# Mutating a nanobody against a bacterial plasmid stabilization system protein

The target was a bacterial plasmid stabilization system protein.

Target sequence: MPRIVQRVAARDDLIEHFVYLAENAGLDVAERFLANAEISFNALGEQPMLGVALALRHPELIGLRKWRVKDFDNYLIFYQPRLDCVSIVRVLHGAQDWLRVLET

Starting nanobody (VHH), numbered sequentially rather than by an antibody scheme: QLQLVESGGGLVQAGGSLRLSCTASGRAYSMGWFRQGPGKEREFVARIIVPFGYTYYADSVKGRFTISRDNAKNTLYLQMNSLKSEDTAVYYCAASKKIVGDDPEKYGSWGKGTRVTVSS

Folding the sequences together gives this model.
Amino acid sequence: MPRIVQRVAARDDLIEHFVYLAENAGLDVAERFLANAEISFNALGEQPMLGVALALRHPELIGLRKWRVKDFDNYLIFYQPRLDCVSIVRVLHGAQDWLRVLET
Amino acid sequence: QLQLVESGGGLVQAGGSLRLSCTASGRAYSMGWFRQGPGKEREFVARIIVPFGYTYYADSVKGRFTISRDNAKNTLYLQMNSLKSEDTAVYYCAASKKIVGDDPEKYGSWGKGTRVTVSS
């Protein structure tokens, strides 16, 4: 099974979303978000091509794909399949300008 | 306020290893190790963000110390390898029910500390 590797920015994203959900929706919701994100990462590790290819031109974003966090439809996982792992690049909310965030 | 009990301190020769433990009475989202050497302020050593398992280290201990946690036992560990005389300190376990960083003032719960002495 390919290894899941989270980039620093994706770790920071997950922390930010956890804190937001804990403060605004409750601790139970925040913990469910984290559990479902992990389930989603594991699914991508088993089937890296599940997500939609984005075909972005930025060199650092070549091969980038997009997938939803299980049961959290507004949270998007941006990831790159690699030879021996799946790299989780960012986890962003669908309402934010995520294309701009990805290209900065 | 969480109750935190440290153990595993002692006297060790330079280059040696020690493993510290800290048992917590309840769940925390941030846990860490701080230390205070003679005549010095308490300083950050290592921390973990419990729900994520993300670990962070002071530059002075990177590559030598490893923080970890046993969720079932609610126990925090610090594996200290390649010990140096400057690692001599009282080591404190700290915890917060919020996600916090390296600042000791953000931690609301503290153990009594365990002494580590590294002889040359």

All structures and binding outcomes described here came from computation, and none was measured.

## Mutant 1: Y54F

Y54F was predicted to weaken binding relative to the starting design. The binder's Tyr54 had made a hydrogen bond to the target's Gln6 and lain against Gln6, Arg11 and Ile15. Phenylalanine keeps the ring but lacks the hydroxyl, so loss of that bond was a likely cause. The mutant could not be placed reliably on the target, which left its new contacts unknown. The starting design remained the current lead.

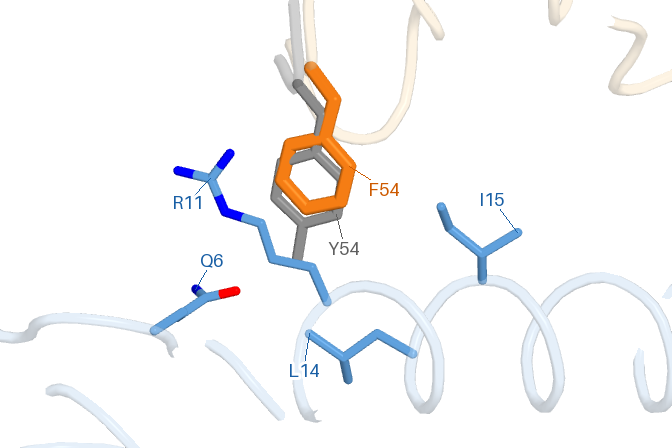
Y54F beside target residues Gln6, Arg11, Leu14 and Ile15, with the old side chain in gray, the new one in orange and the target's residues in blue. Dashes in these pictures mark polar contacts in a single prediction; the description keeps to bonds found in a majority of the models.

## Mutant 2: F52A

F52A gave a far poorer predicted binder than the current lead. The binder's Phe52 had nestled among Leu14, Ile15, Phe18 and Leu34, a hydrophobic patch on the target's helices. No dependable pose emerged with alanine, whose single methyl group could probably cover little of the surface that the ring had shielded from water.

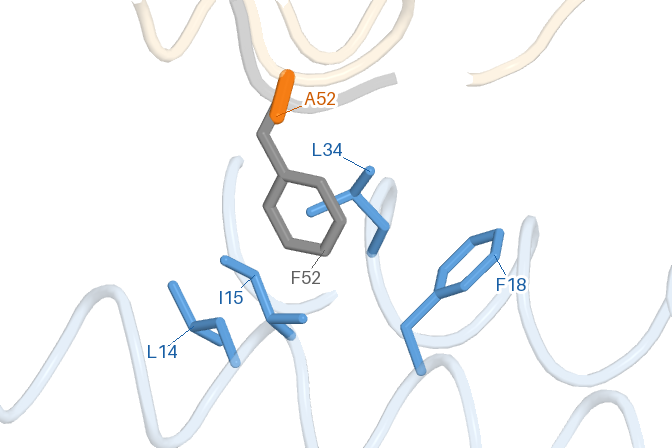
F52A laid onto the earlier design's pose, with target residues Leu14, Ile15, Phe18 and Leu34.

## Mutant 3: Y54F/I99V

Together, Y54F/I99V were predicted to weaken binding greatly. Besides removing the hydroxyl that bonded to the target's Gln6, the pair trimmed a carbon from the binder's Ile99, which had rested on the target's Ile15. The new arrangement was uncertain. Since Y54F alone had cost less, the shorter side chain at position 99 probably added to the damage, at least in this combination.

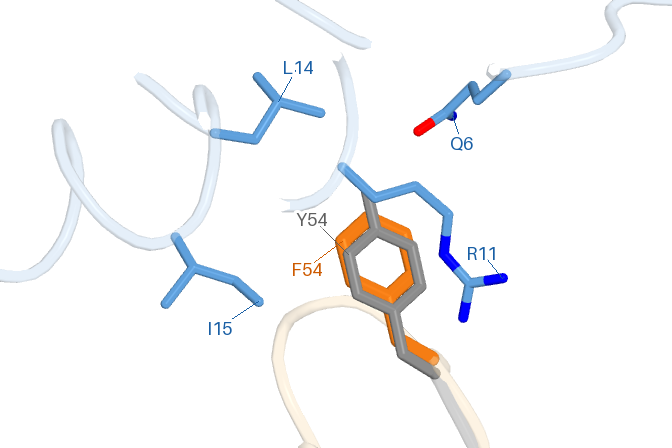
The Y54F mutation of this pair, with target residues Gln6, Arg11, Leu14 and Ile15.

## Mutant 4: Y54Q

With Y54Q, the nanobody became a much poorer predicted binder, and the starting design was again retained. Glutamine can form hydrogen bonds, but it is flexible and lacks the broad ring that Tyr54 had laid against the target's Gln6, Arg11 and Ile15. No trustworthy pose was found. Read alongside Y54F, this suggested that the site favored a ring and a polar tip together.

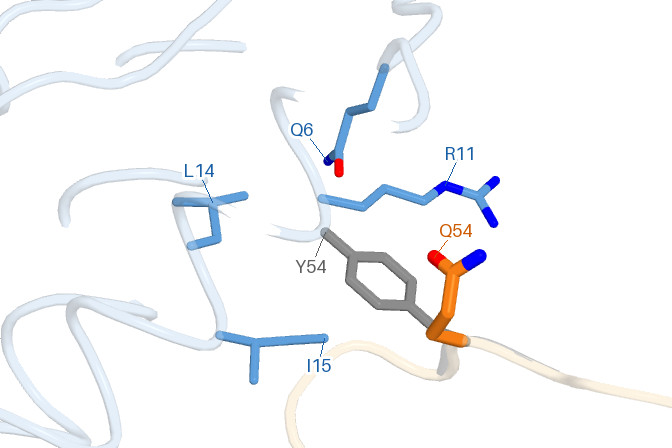
Y54Q superimposed on the earlier design's pose, near target residues Gln6, Arg11, Leu14 and Ile15.

## Mutant 5: Y29L

Y29L was predicted to strengthen binding greatly, and this mutant became the current lead. The binder's Tyr29 had leaned on the target's Leu27, whereas Leu29 only grazed Leu27 and Phe18. Elsewhere, the binder's Ile99 gained a contact with the target's Val19.

The light contacts of leucine did not by themselves explain so large a gain. One possibility was that a smaller, still hydrophobic side chain let the neighboring loops settle better against the helices. A mutation's effects can reach beyond its own position, so the whole interface deserves a look.

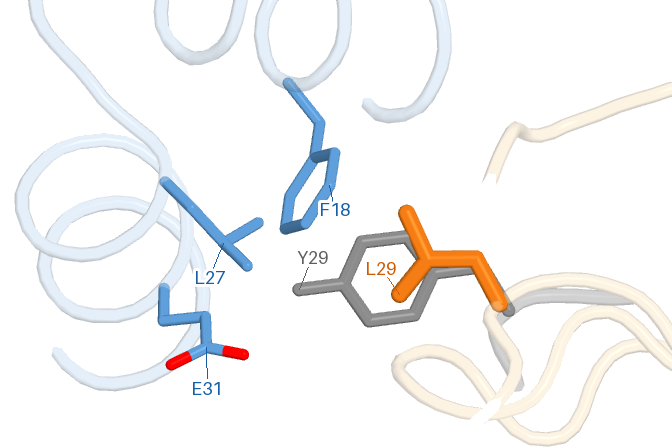
Y29L with target residues Phe18, Leu27 and Glu31.

## Mutant 6: F52Y

Adding F52Y to the current lead, which now carried Y29L, produced a far poorer predicted binder. Tyrosine adds just a hydroxyl to the ring that had sat among the target's Leu14, Ile15, Phe18 and Leu34. None of those side chains can offer it a hydrogen bond, so burying it would probably mean giving up water with nothing in return. The mutant's pose was too uncertain to confirm this.

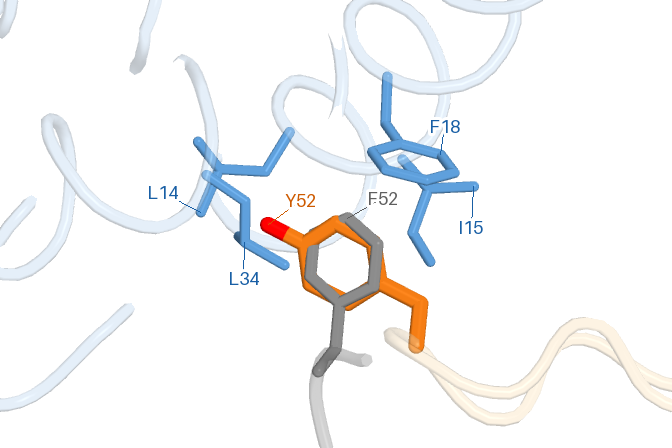
F52Y among target residues Leu14, Ile15, Phe18 and Leu34.

## Mutant 7: R27S/Y54H

The double mutation R27S/Y54H was predicted to weaken binding sharply. The binder's Arg27 had formed a salt bridge with the target's Glu31, which short, uncharged serine cannot reproduce. Histidine at position 54 offered a smaller ring and less reach toward the target's Gln6 than tyrosine. Both polar links were thus altered at once, no reliable pose resulted, and the blame could not be divided between them.

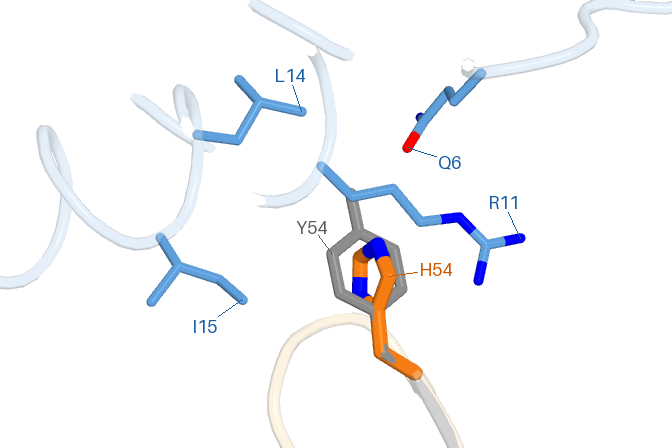
Y54H laid onto the earlier design's pose, with target residues Gln6, Arg11, Leu14 and Ile15.

## Mutant 8: L29S

L29S made a much poorer predicted binder than the current lead. Leu29 had only brushed the target's Phe18 and Leu27, yet with serine there the nanobody had no well-defined placement. The benefit of Y29L was therefore unlikely to have come solely from removing bulk. Some hydrophobic volume seemed necessary, perhaps to cover the edge of the patch or to support the binder's own loop.

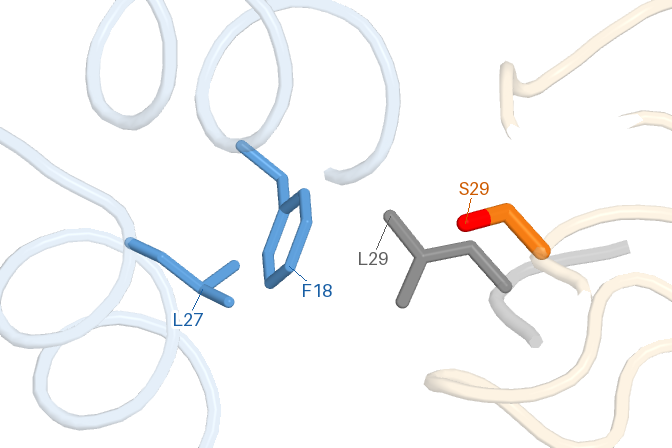
L29S next to target residues Phe18 and Leu27.

## Mutant 9: L29V/F52H

L29V/F52H was predicted to weaken binding by a wide margin. Valine shortened the side chain that had just reached the target's Phe18 and Leu27, while histidine put a smaller, polar ring where Phe52 had covered the hydrophobic patch. The new contacts could not be established. Either change might have been costly, and this mutant did not separate them.

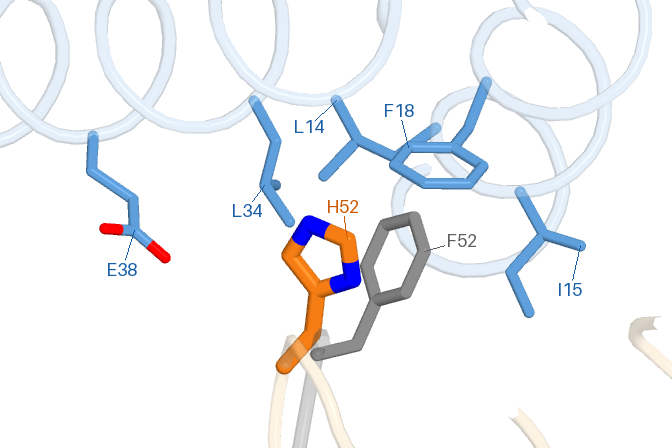
F52H overlaid on the earlier design's pose, with target residues Leu14, Ile15, Phe18, Leu34 and Glu38.

## Mutant 10: I99T

A far poorer predicted binder resulted from I99T. In the current lead, Ile99 touched the target's Ile15, Phe18 and Val19, all nonpolar. Threonine branches at the same carbon as isoleucine, but it is smaller and carries a hydroxyl. Although the mutant gave no dependable pose, the result agreed with the hint from Y54F/I99V that this position needed a full-sized hydrophobic side chain.

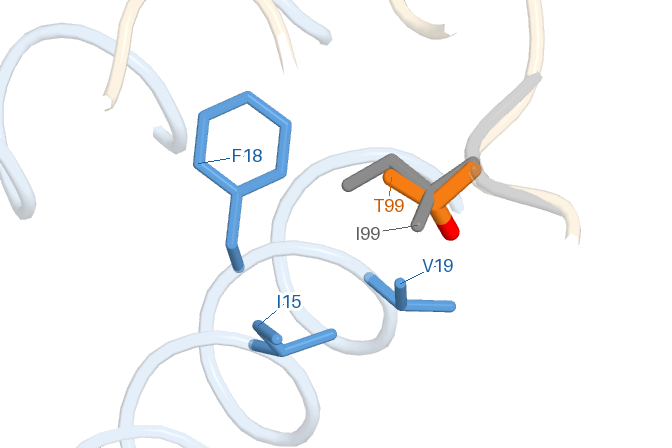
I99T laid onto the earlier design's pose, beside target residues Ile15, Phe18 and Val19.

## Mutant 11: F52Y/Y54W

F52Y/Y54W was predicted to weaken binding severely. Tyr52 again brought a hydroxyl to the position facing the hydrophobic patch, and Trp54 replaced the group that bonded to the target's Gln6 with a bulkier ring system. The complex could not be modelled with confidence. Because F52Y had been very damaging alone, the pair revealed little about tryptophan, except that it did not rescue the design.

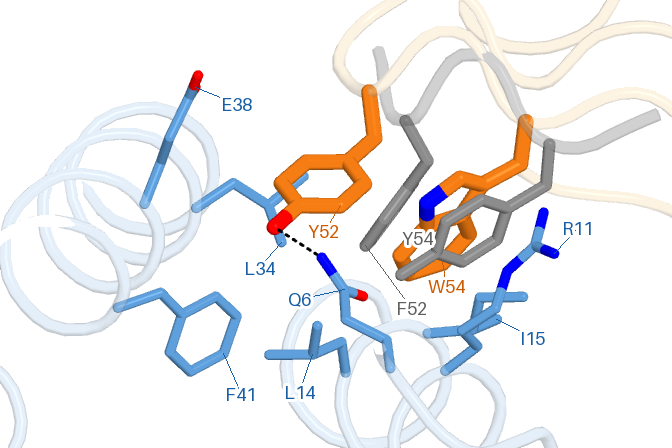
F52Y/Y54W with target residues Gln6, Arg11, Leu14, Ile15, Leu34, Glu38 and Phe41.

## Mutant 12: P51M

P51M yielded a much poorer predicted binder, leaving the Y29L mutant as the current lead. The binder's Pro51 had sat against the target's Phe18, whereas Met51 lay against Glu31 instead. This exchanged a compact contact with an aromatic ring for one between a flexible, nonpolar chain and an acidic residue. Proline also restricts the backbone, so it may have helped hold the adjacent Phe52 in place.

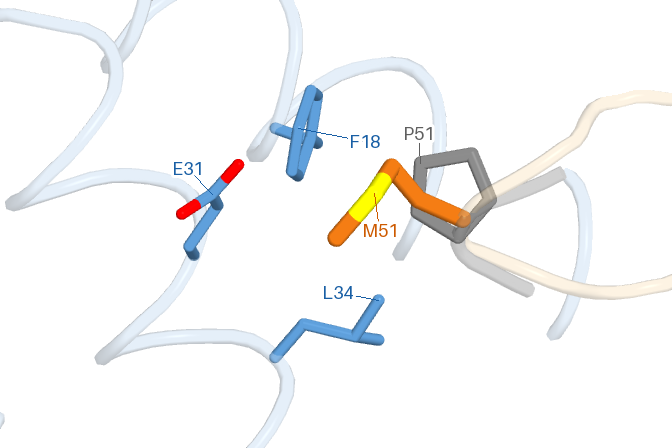
P51M with target residues Phe18, Glu31 and Leu34.

## Mutant 13: I49L/E105D

I49L/E105D was predicted to strengthen binding, and both mutations joined Y29L in the current lead. The binder's Leu49 contacted the target's Ile15, as Ile49 had, while neither Glu105 nor Asp105 made lasting contact with the target. The contacts thus did not explain the gain. Leucine's different branching may have fitted better, or the shorter acid may have adjusted the binder's loop, but neither mutation was tested alone.

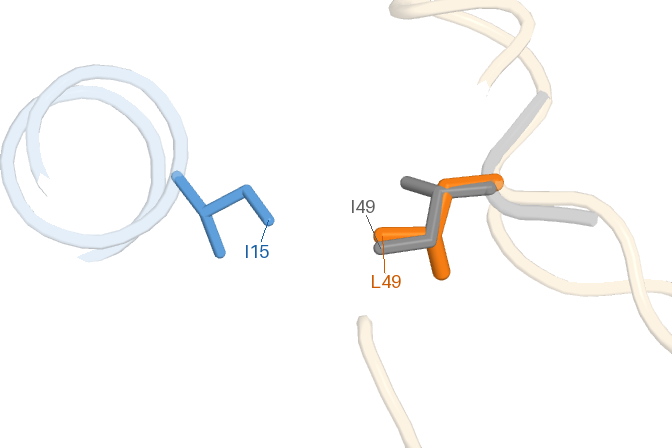
I49L beside target residue Ile15.

## Mutant 14: L29V

Compared with the updated lead, L29V was a far poorer predicted binder. Leu29 had lightly touched the target's Phe18 and Leu27, and Val29 kept only the faint contact with Leu27. Hydrophobic character alone was apparently not enough. Valine is shorter and branches closer to the backbone, so it may have lacked the reach or shape that suited this position.

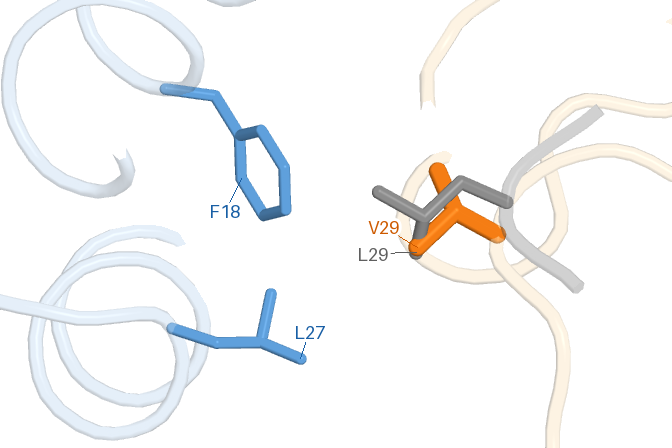
L29V near target residues Phe18 and Leu27.

## Mutant 15: P51T

P51T was predicted to weaken binding greatly. The binder's Thr51 met the target's Leu34 in place of Phe18, the partner of Pro51. Methionine and threonine differ in size and polarity, yet both lost Phe18 and both freed the backbone. That shared pattern suggested that proline's contact, its rigidity or both mattered.

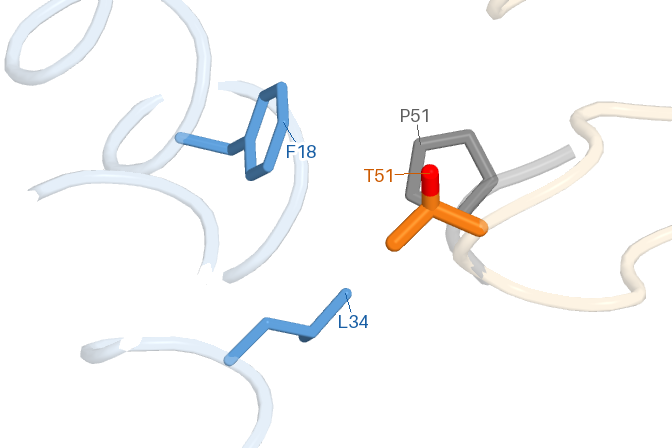
P51T with target residues Phe18 and Leu34.

## Mutant 16: L29Y/K106E

The L29Y/K106E mutant was a much poorer predicted binder than the current lead and was set aside. It restored the bulky starting tyrosine where leucine had skimmed the target's Phe18 and Leu27. It also reversed the charge at binder position 106, which had no persistent contact with the target. No reliable pose was obtained. The loss agreed with the earlier preference for leucine over tyrosine, although K106E could also have contributed.

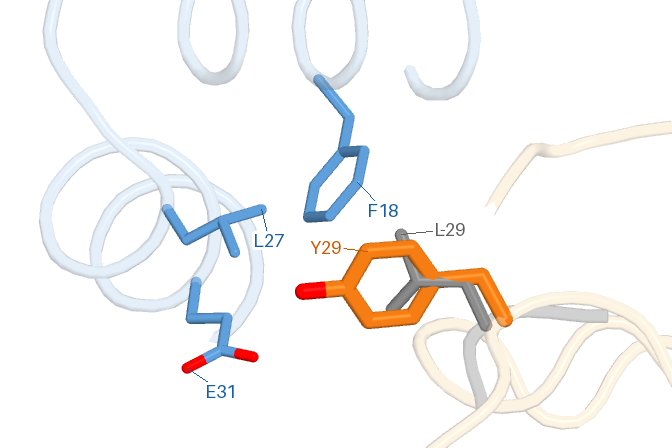
L29Y with target residues Phe18, Leu27 and Glu31.

## The resulting design: Y29L/I49L/E105D

The best design overall was mutant 13, carrying Y29L/I49L/E105D. It was a far better predicted binder than the starting nanobody, and its interface was modelled with moderate confidence.

Final sequence: QLQLVESGGGLVQAGGSLRLSCTASGRALSMGWFRQGPGKEREFVARILVPFGYTYYADSVKGRFTISRDNAKNTLYLQMNSLKSEDTAVYYCAASKKIVGDDPDKYGSWGKGTRVTVSS

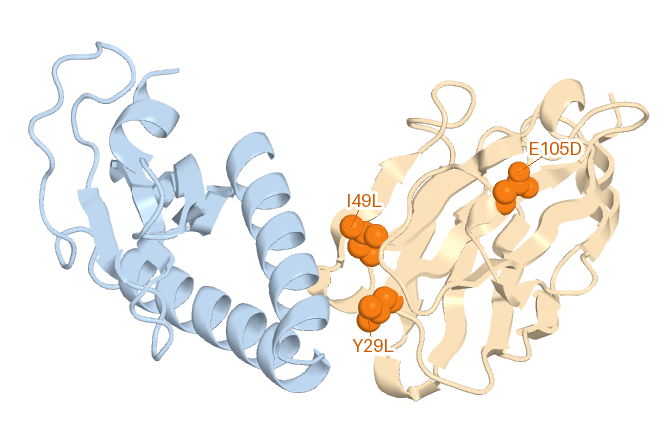
The whole final complex, with the target in pale blue, the binder in pale orange and the side chains changed by Y29L/I49L/E105D as orange spheres.

## What this target wants from a binder

The predictions favored well-fitted nonpolar side chains over the target's helices. The binder's Phe52 covered Leu14, Ile15, Phe18 and Leu34, supported in the final design by Pro51 against Phe18, Leu49 against Ile15 and Ile99 against Val19. Tyrosine was preferred at binder position 54, with its ring against the target's Arg11 and Ile15 and a hydrogen bond to Gln6. The binder's Arg27 kept its salt bridge to Glu31, though its value was never isolated.

Leucine was favored at binder position 29 over tyrosine, valine and serine, despite making little direct contact. Leu49 and Asp105 could be credited only as a pair.

The predictions argued against shrinking Phe52 or Ile99, adding polarity at either position, replacing Pro51, or taking the ring or hydroxyl from Tyr54. Even seemingly conservative mutations such as F52Y and L29V carried large predicted costs, so this surface appeared to demand a close match in both shape and polarity.